Design review of an antibody Fv against a Lactobacillaceae mRNA interferase

Target mRNA interferase: MQLHQGDIITVNFKDTEGHEQRGQRPALVVSDDHYNRFTRTVKVVAITSHGTDFPLHVVLPAGLQTFGQVLTEQERSIDPQAREVEFIERCPQEVLDKVLDLVTASY

Starting antibody Fv: VH: EVQLVESGGGLVQPGGSLRLSCAASGFELYRYSMHWVRQAPGKGLEWVASITDFLGKIYYADSVKGRFTISADTSKNTAYLQMNSLRAEDTAVYYCARKQAVRVGDEYVSKFYWGQGTLVTVSS VL: DIQMTQSPSSLSASVGDRVTITCRASQSIGDYLAWYQQKPGKAPKLLIYSADVLESGVPSRFSGSRSGTDFTLTISSLQPEDFATYYCQQYDSDRLPLTFGQGTKVEIK

Predicted structure:
Amino acid sequence: MQLHQGDIITVNFKDTEGHEQRGQRPALVVSDDHYNRFTRTVKVVAITSHGTDFPLHVVLPAGLQTFGQVLTEQERSIDPQAREVEFIERCPQEVLDKVLDLVTASY
Amino acid sequence: EVQLVESGGGLVQPGGSLRLSCAASGFELYRYSMHWVRQAPGKGLEWVASITDFLGKIYYADSVKGRFTISADTSKNTAYLQMNSLRAEDTAVYYCARKQAVRVGDEYVSKFYWGQGTLVTVSS
Amino acid sequence: DIQMTQSPSSLSASVGDRVTITCRASQSIGDYLAWYQQKPGKAPKLLIYSADVLESGVPSRFSGSRSGTDFTLTISSLQPEDFATYYCQQYDSDRLPLTFGQGTKVEIK
Repeated sequence: MQLHQGDIITVNFKDTEGHEQRGQRPALVVSDDHYNRFTRTVKVVAITSHGTDFPLHVVLPAGLQTFGQVLTEQERSIDPQAREVEFIERCPQEVLDKVLDLVTASY
Repeated sequence: EVQLVESGGGLVQPGGSLRLSCAASGFELYRYSMHWVRQAPGKGLEWVASITDFLGKIYYADSVKGRFTISADTSKNTAYLQMNSLRAEDTAVYYCARKQAVRVGDEYVSKFYWGQGTLVTVSS
Repeated sequence: DIQMTQSPSSLSASVGDRVTITCRASQSIGDYLAWYQQKPGKAPKLLIYSADVLESGVPSRFSGSRSGTDFTLTISSLQPEDFATYYCQQYDSDRLPLTFGQGTKVEIK
């Protein structure tokens, strides 16, 4: 399995106390392929179906398998060997470009 | 349409070799973890081998380590199981499977998709 | 490794009976459990995934549930086509092995 910038994936976030499995959550890979291969990690931004109207949130277009808003302020690194990760679909390039602009604007 | 089709099974003598193929259609193989599971006649299901996760790590059941090799060819969208030094206890139907994410309401869950299987018979 | 203890190993039932099959995981697997039906000479057929989600095309008399590490497959009113062997499968750990219950053979009484 290989991950690329612009992949929409599910990530299984476990409770560190180990009492229950958390559900899978969608996320968008924003780190580039060279970074991903070199570090063996990926940077993602969360996707939620319960987002509010906020300038840093990007609404996903209709017709995708994934539903909701990309939360560009909630970037995190994940180790795909340490977490269960599954590919869903490619993010449309127009949406990915907007997300990347917003993510990079905070640095 | 997502499909997995196993092939390459057949009759082979003990000590012989076979290569099983798992041809994928409707999706790109390299994006998913791939698994081989077998079932000996009249027995339960037994995991055999997997190519999993982002780095393509490979895992084998103890019963097949050193004899079986899992691989994939992305240009042919096909996974393989090379079986060497076959034994009578390797007689089974061999299935390939992949795990996939699906949306159920507002939740995301996983399920396995299986091929139809291919029979391997190891007999004198 | 996660061990799946499936019970009973076999049962006899009549058409119309309520049938219950259980699997217990040796450690937490969340909802990462599937149930399969297999008839002689056929590939396993997915019934339930994610503990309680019914696969498309599977009759509603089949249901799944979870309580902690205990998982249950229920057939509310057994039909003639339901005489088969049933397996549970855990898949929480992509780190493997995938593990299966030993199976439950449901036979006509």

The site spans the target's N-terminus and a neighboring patch of strands and loops. The first two heavy-chain CDRs meet target Met1 to His4, Asp7, Pro80, Gln81 and Phe87. Heavy-chain CDR3 lies over the strands at target Thr10, Gln24, Pro26, Glu86 and Ile88, while the light chain reaches target Asn12, Lys14 and Glu84. Residues are numbered sequentially along each chain, not by an antibody scheme. All structures here are models, and every binding outcome is computed from them rather than measured.

The first trial changes heavy-chain Tyr30 to Phe and light-chain Tyr91 to Ile, and the prediction is much worse binding. Heavy-chain Tyr30 starts against target Gln2 and His4, with a backbone hydrogen bond to Met1, while light-chain Tyr91 has no regular contact. The variant cannot be placed reliably on the target, so the lost hydroxyl and the lost light-chain ring both remain suspects.

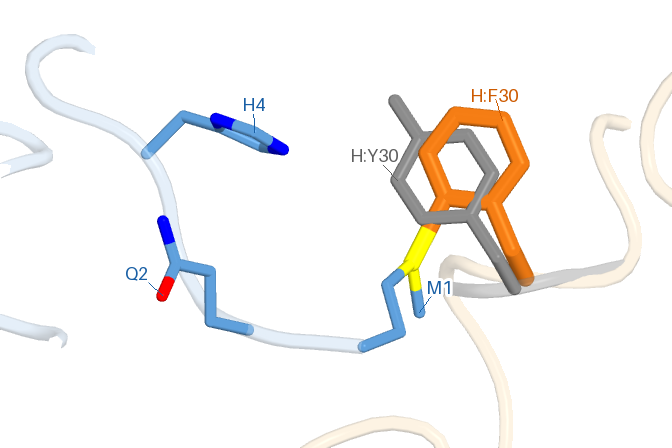
Heavy-chain Tyr30 to Phe near target Met1, Gln2 and His4, with the old side chain gray, the new one orange and the target blue. Dashes in these pictures mark polar contacts in a single prediction; the discussion ignores those that don't recur across predictions.

After light-chain Ser28 to Leu, the modelled interface is plausibly as stable as before. Neither side chain engages the target consistently, so the added hydrophobic surface probably has nothing to bury against. Light-chain Asp94 picks up a salt bridge to target Lys14, without evident benefit, and the starting design remains the running best.

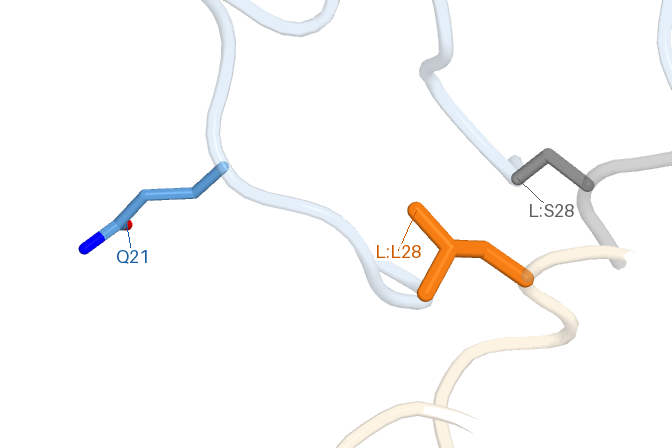
Light-chain Ser28 to Leu, with target Gln21.

Introduced together, heavy-chain Leu55 to Phe and light-chain Ser93 to Arg are a predicted setback. The phenylalanine meets the same target residues as the leucine, Arg40 and Gln81. Arginine might seem a natural partner for target Glu84, but it only rests against it, and the backbone hydrogen bond from light-chain position 93 disappears. That loss may matter, though the mutations cannot be separated.

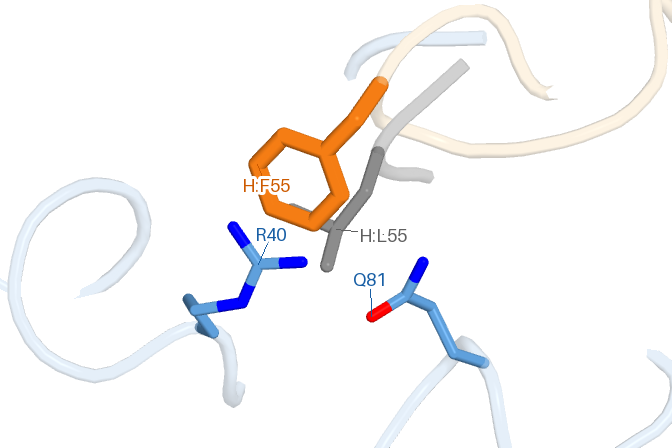
Heavy-chain Leu55 to Phe, with target Arg40 and Gln81.

Carrying heavy-chain Ser110 to Asp and light-chain Ile29 to Phe, the modelled complex appears far less stable than the running best. Heavy-chain Ser110 hydrogen-bonds to target Gln24 and Glu86, and aspartate would replace that small donor with a negative charge beside a carboxylate. Light-chain Ile29 has no lasting contact, but a ring there could disturb its loop. Both explanations are conjecture, since no dependable binding pose emerges.

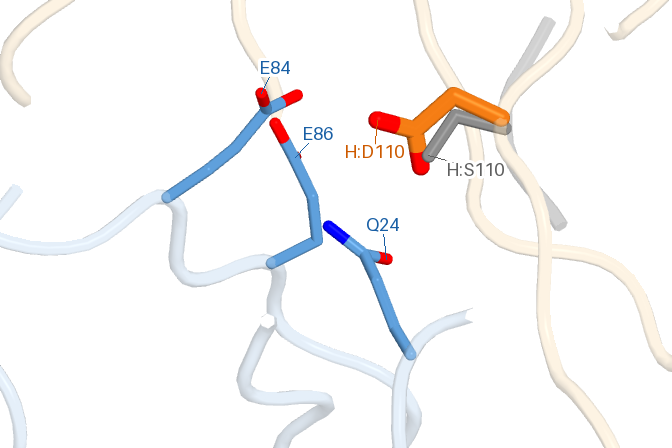
Heavy-chain Ser110 to Asp, with target Gln24, Glu84 and Glu86.

If heavy-chain Arg31 to Tyr is tested, it is expected to come out behind the running best. The arginine forms a salt bridge with target Asp7 and lies against Phe87, though it sits near the like charge of Arg90. Tyrosine removes that repulsion and keeps the Phe87 contact, but offers Asp7 a neutral hydrogen bond. The ion pair seems worth more than the repulsion costs.

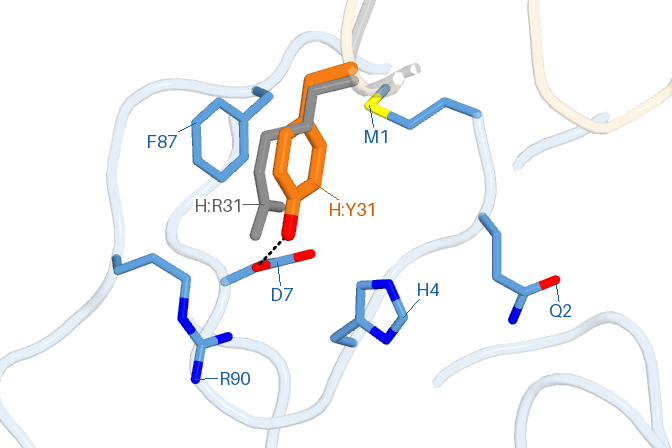
Heavy-chain Arg31 to Tyr, with target Asp7, Phe87, Arg90 and nearby N-terminal residues.

Assuming the binder acquires heavy-chain Arg31 to Tyr, heavy-chain Leu55 to Ala and light-chain Asp94 to Leu, the complex is predicted to be less stable. The bridge to target Asp7 goes again, and the alanine is too short to keep contact with target Arg40 and Gln81. The new leucine removes a negative charge near target Glu84, bonds to it through the backbone and touches Ala82 and Arg83. Any benefit from that could be hidden by the heavy-chain losses.

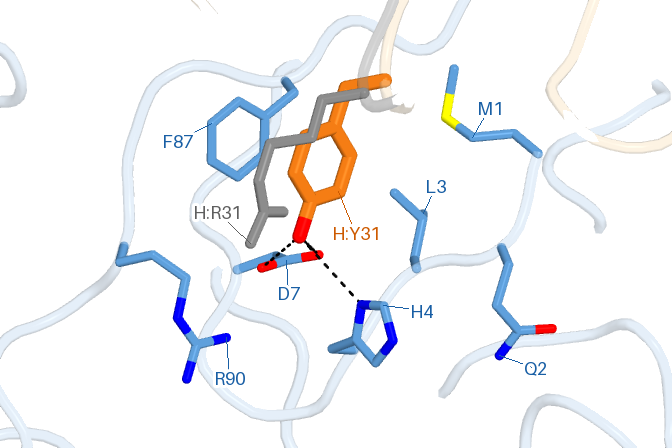
Heavy-chain Arg31 to Tyr, with target Met1 to His4, Asp7, Phe87 and Arg90.

For heavy-chain Tyr32 to Thr, Leu55 to Phe and Asp106 to Ala, the computed verdict is much worse. In the running best, these positions respectively lie against target Phe87, meet Arg40 and Gln81, and graze Ser49 and His50. Losing the aromatic partner for Phe87 is a possible cause, but the variant has no trustworthy pose in which to check.

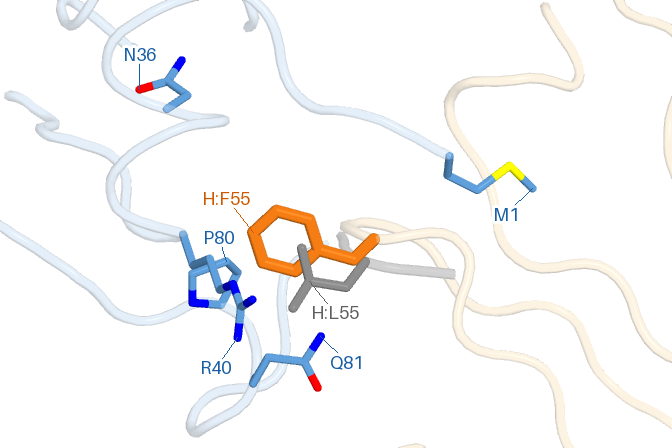
Heavy-chain Leu55 to Phe, with target Met1, Asn36, Arg40, Pro80 and Gln81.

After heavy-chain Tyr32 to Met, heavy-chain Tyr108 to Arg and light-chain Gly30 to Val, the predicted interface is far less stable. Heavy-chain Tyr108 covers target Thr10, Pro26 and Ile88 and hydrogen-bonds to the backbone of Phe67. Arginine looks poorly suited to that largely nonpolar patch. However, the ring beside target Phe87 is also removed, and the light-chain glycine, which has no stable contact, gains a branched side chain. With the binding geometry unresolved, blame cannot be assigned.

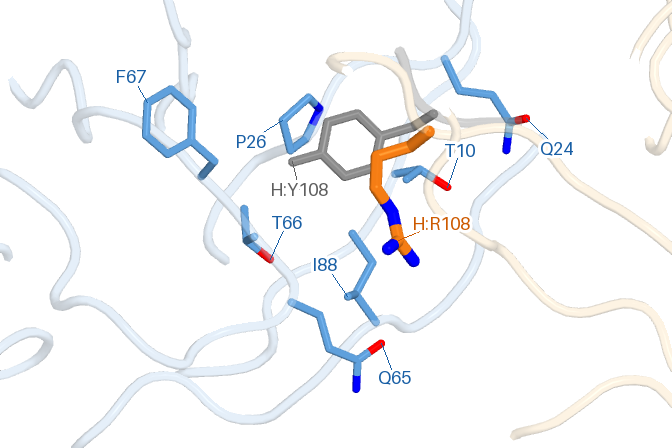
Heavy-chain Tyr108 to Arg, overlaid on the earlier design's pose, with target Thr10, Pro26, Phe67 and Ile88.

Introduced into this binder, heavy-chain Asp53 to His, light-chain Tyr32 to Leu and light-chain Asp92 to Asn are a setback for predicted binding. The histidine only brushes target Val85, giving up the backbone bond to Met1. The leucine loses tyrosine's contacts with target Asn12 and Gln24, and the neutral asparagine loses the salt bridge to Lys14. Each mutation removes a polar link, so the cost may be shared.

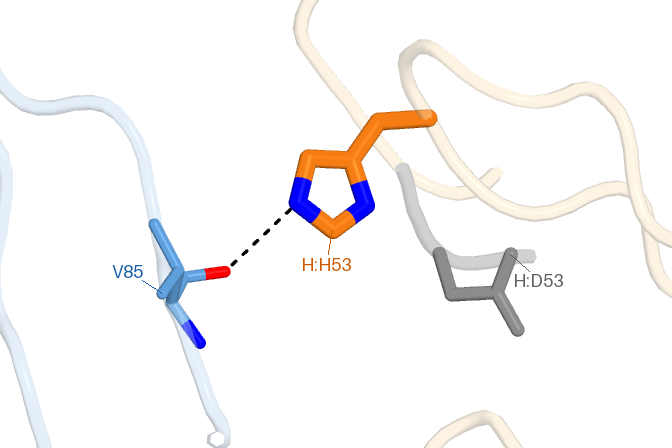
Heavy-chain Asp53 to His, with the old binder overlaid on the new pose, near target Val85.

Carrying heavy-chain Lys99 to Arg, light-chain Tyr32 to Asp and light-chain Asp94 to Ser, the modelled complex appears more stable than the running best. Arginine keeps the salt bridge to target Glu86, and its broad guanidinium group may hold that carboxylate better. Serine removes the like charge beside target Glu84 and bonds to it through the backbone. The new aspartate, meanwhile, gives up the contacts with target Asn12 and Gln24. The gain belongs to the set, and all three mutations are carried forward.

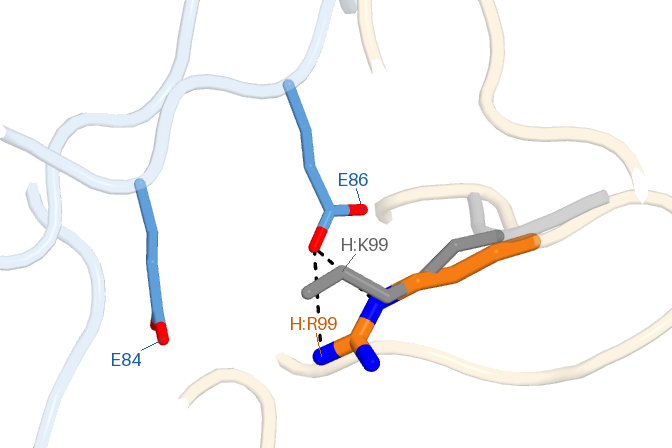
Heavy-chain Lys99 to Arg, with target Glu84 and Glu86.

If light-chain Gly30 to Tyr and Ser94 to Leu are tested together, they are predicted to come out ahead of the running best. Where glycine offers no steady contact, tyrosine lies against target Lys14 and Arg22, whose long side chains suit an aromatic face. Leucine keeps the backbone bond to target Glu84 and adds packing against Glu84 and Glu86. Light-chain Arg95 also gains hydrogen bonds to the backbone of target Pro80 and Gln81. Either mutation could be responsible, and both are kept.

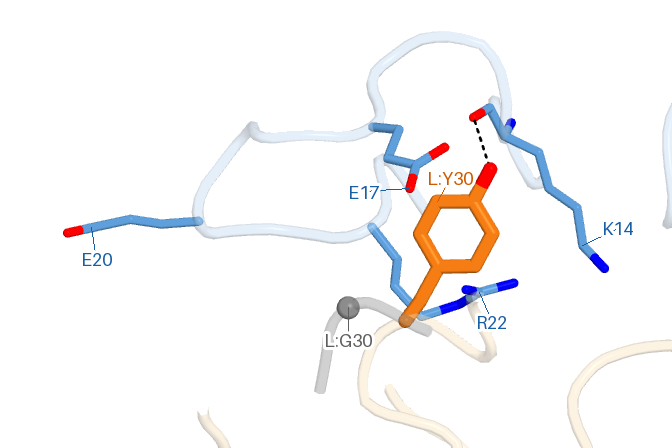
Light-chain Gly30 to Tyr, with target Lys14, Glu17, Glu20 and Arg22.

Assuming heavy-chain Tyr30 to Leu, Leu55 to Ser and Arg103 to His, the complex is expected to be much less stable. The new leucine trades contact with target Gln2 and His4 for Met1, and position 55 touches the target only lightly either way. Histidine loses arginine's hydrogen bond to the backbone of target Gln65 and most of its contact with Phe67. Light-chain Ser93 and Leu94 also lose their bonds to target Glu84, suggesting a disturbance well beyond the mutated sites.

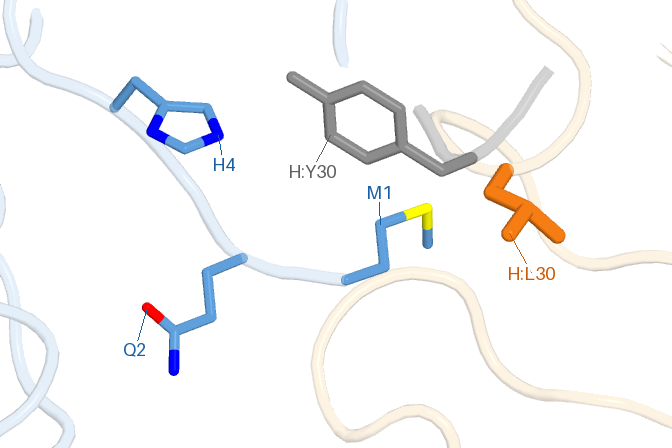
Heavy-chain Tyr30 to Leu, with target Met1, Gln2 and His4.

For light-chain Asp32 to Tyr, which restores the starting residue, the prediction is better binding. In the running best, the aspartate has by now found a salt bridge to target Arg22. Tyrosine exchanges it for hydrogen bonds to target Asn12 and Gln24 and contact with Lys14, apparently a better fit. This isolated mutation is kept, and it suggests that the earlier three-mutation gain came despite the aspartate.

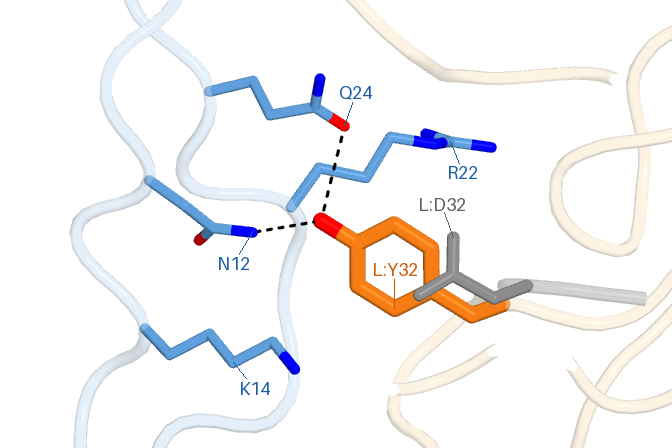
Light-chain Asp32 to Tyr, with target Asn12, Lys14, Arg22 and Gln24.

After heavy-chain Arg31 to Tyr and light-chain Val53 to Ile, the modelled interface is far less stable. The salt bridge to target Asp7 again becomes a neutral hydrogen bond. Isoleucine, like valine, only skims target Arg22, yet light-chain Tyr30 and Tyr32 lose contact with target Lys14, and light-chain Asp92 loses its backbone bond there. The local contacts do not explain this wider loosening.

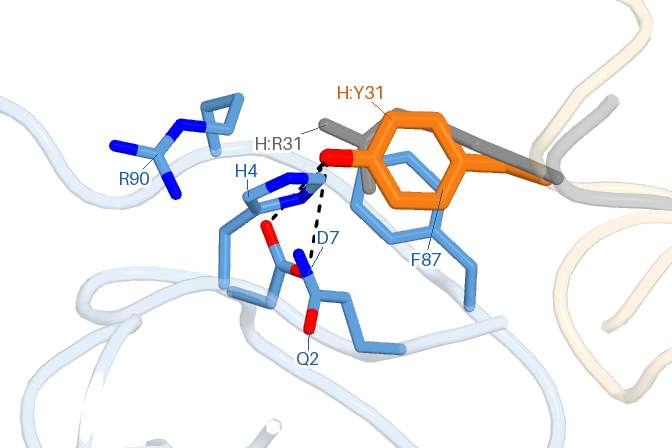
Heavy-chain Arg31 to Tyr, with target Gln2, His4, Asp7, Phe87 and Arg90.

Introduced alone, heavy-chain Tyr30 to Val is a predicted setback. Tyrosine rests against target Gln2, which the short valine scarcely reaches. Across the interface, light-chain Tyr32 loses its hold on target Lys14 and Gln24. The heavy-chain tyrosine may therefore help to seat the whole Fv, which would fit the earlier losses in variants with phenylalanine or leucine here.

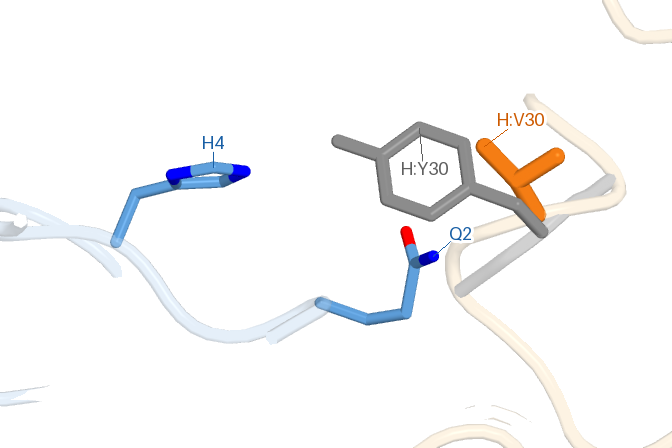
Heavy-chain Tyr30 to Val, with target Gln2 and His4.

Carrying heavy-chain Phe54 to Trp, heavy-chain Arg103 to Tyr and light-chain Asp31 to Glu, the computed complex appears much less stable than the running best. Tryptophan keeps target Gln2 and Leu3 and extends to Pro80 and Val85. The new tyrosine stays against target Phe67 but loses the bond to the Gln65 backbone, and glutamate fails to preserve the salt bridge to target Arg22 despite its identical charge. Heavy-chain Tyr108 also loses its bond to the target Phe67 backbone. Lost polar contacts may outweigh the larger ring's added surface.

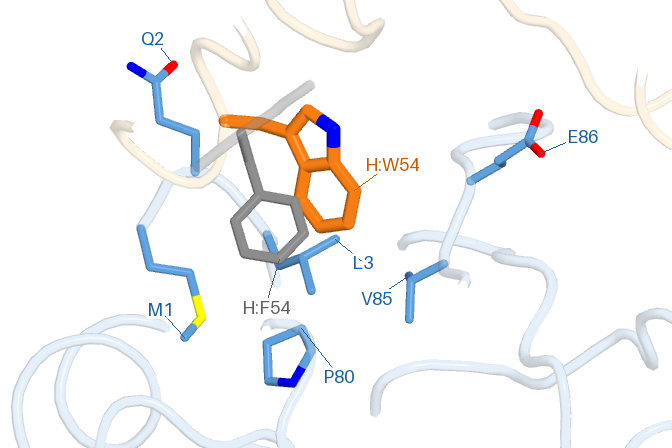
Heavy-chain Phe54 to Trp, with target Met1, Gln2, Leu3, Pro80, Val85 and Glu86.

If heavy-chain Arg31 to Tyr is tested alone on the current design, it is again predicted to fall behind. Tyrosine touches target Asp7 and Phe87, and heavy-chain Tyr30 gains a bond to the backbone of target Gln2, but these apparently cannot replace the salt bridge. The loss is smaller than with light-chain Val53 to Ile included, suggesting that the isoleucine adds a penalty in that pairing.

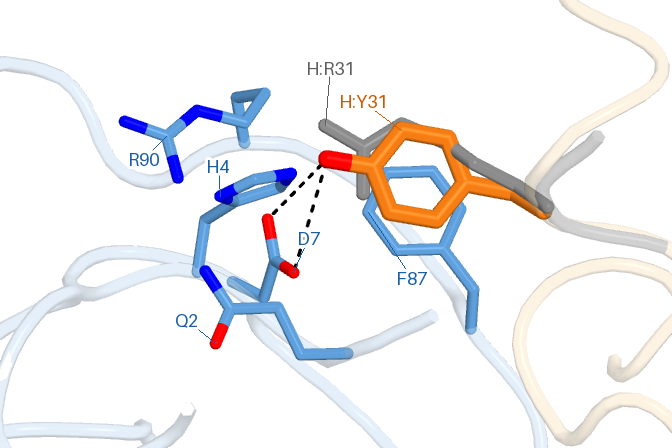
Heavy-chain Arg31 to Tyr, with target Gln2, His4, Asp7, Phe87 and Arg90.

The best design overall carries heavy-chain Lys99 to Arg, light-chain Gly30 to Tyr and light-chain Asp94 to Leu, with light-chain Tyr32 restored. It is predicted to bind far better than the start, and its interface is modelled with confidence.

Final antibody Fv: VH: EVQLVESGGGLVQPGGSLRLSCAASGFELYRYSMHWVRQAPGKGLEWVASITDFLGKIYYADSVKGRFTISADTSKNTAYLQMNSLRAEDTAVYYCARRQAVRVGDEYVSKFYWGQGTLVTVSS VL: DIQMTQSPSSLSASVGDRVTITCRASQSIYDYLAWYQQKPGKAPKLLIYSADVLESGVPSRFSGSRSGTDFTLTISSLQPEDFATYYCQQYDSLRLPLTFGQGTKVEIK

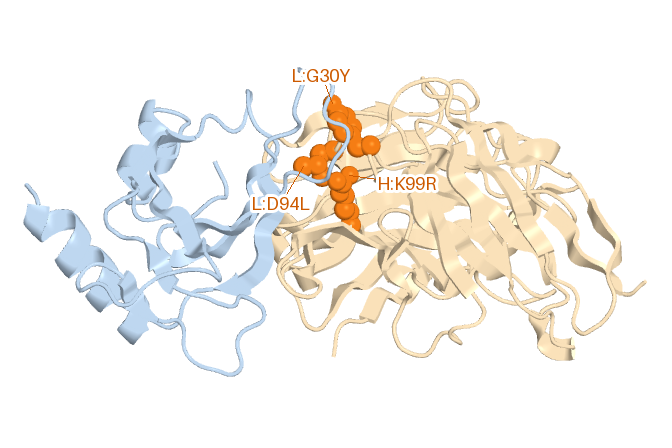
The whole final complex, with the target pale blue, the binder pale orange and side chains that differ from the start as orange spheres.

The predictions favor a binder that answers the target's acidic residues with positive or neutral partners: heavy-chain Arg31 at Asp7, heavy-chain Arg99 and Ser110 at Glu86, and light-chain Ser93 and Leu94 at Glu84. On the basic side, they favor light-chain Tyr30, Tyr32 and Asp92 around target Lys14, with that Tyr32 also bonding to target Asn12 and Gln24. Target Arg22 pairs with light-chain Asp31 and Asp52 and heavy-chain Glu107. Heavy-chain aromatics cover the rest, with Tyr30 and Phe54 at the target's N-terminus, Tyr32 at Phe87, and Tyr108 over Thr10, Pro26 and Ile88, while heavy-chain Arg103 reaches the target's Gln65 backbone.

Single mutations give the firmest support to heavy-chain Tyr30, heavy-chain Arg31 and light-chain Tyr32; the other preferences rest on grouped mutations or modelled contacts. The predictions argue against giving up the salt bridge to target Asp7 or shrinking those tyrosines and, more tentatively, against placing acids beside target Glu84 and Glu86 or trading polar bonds for bulk.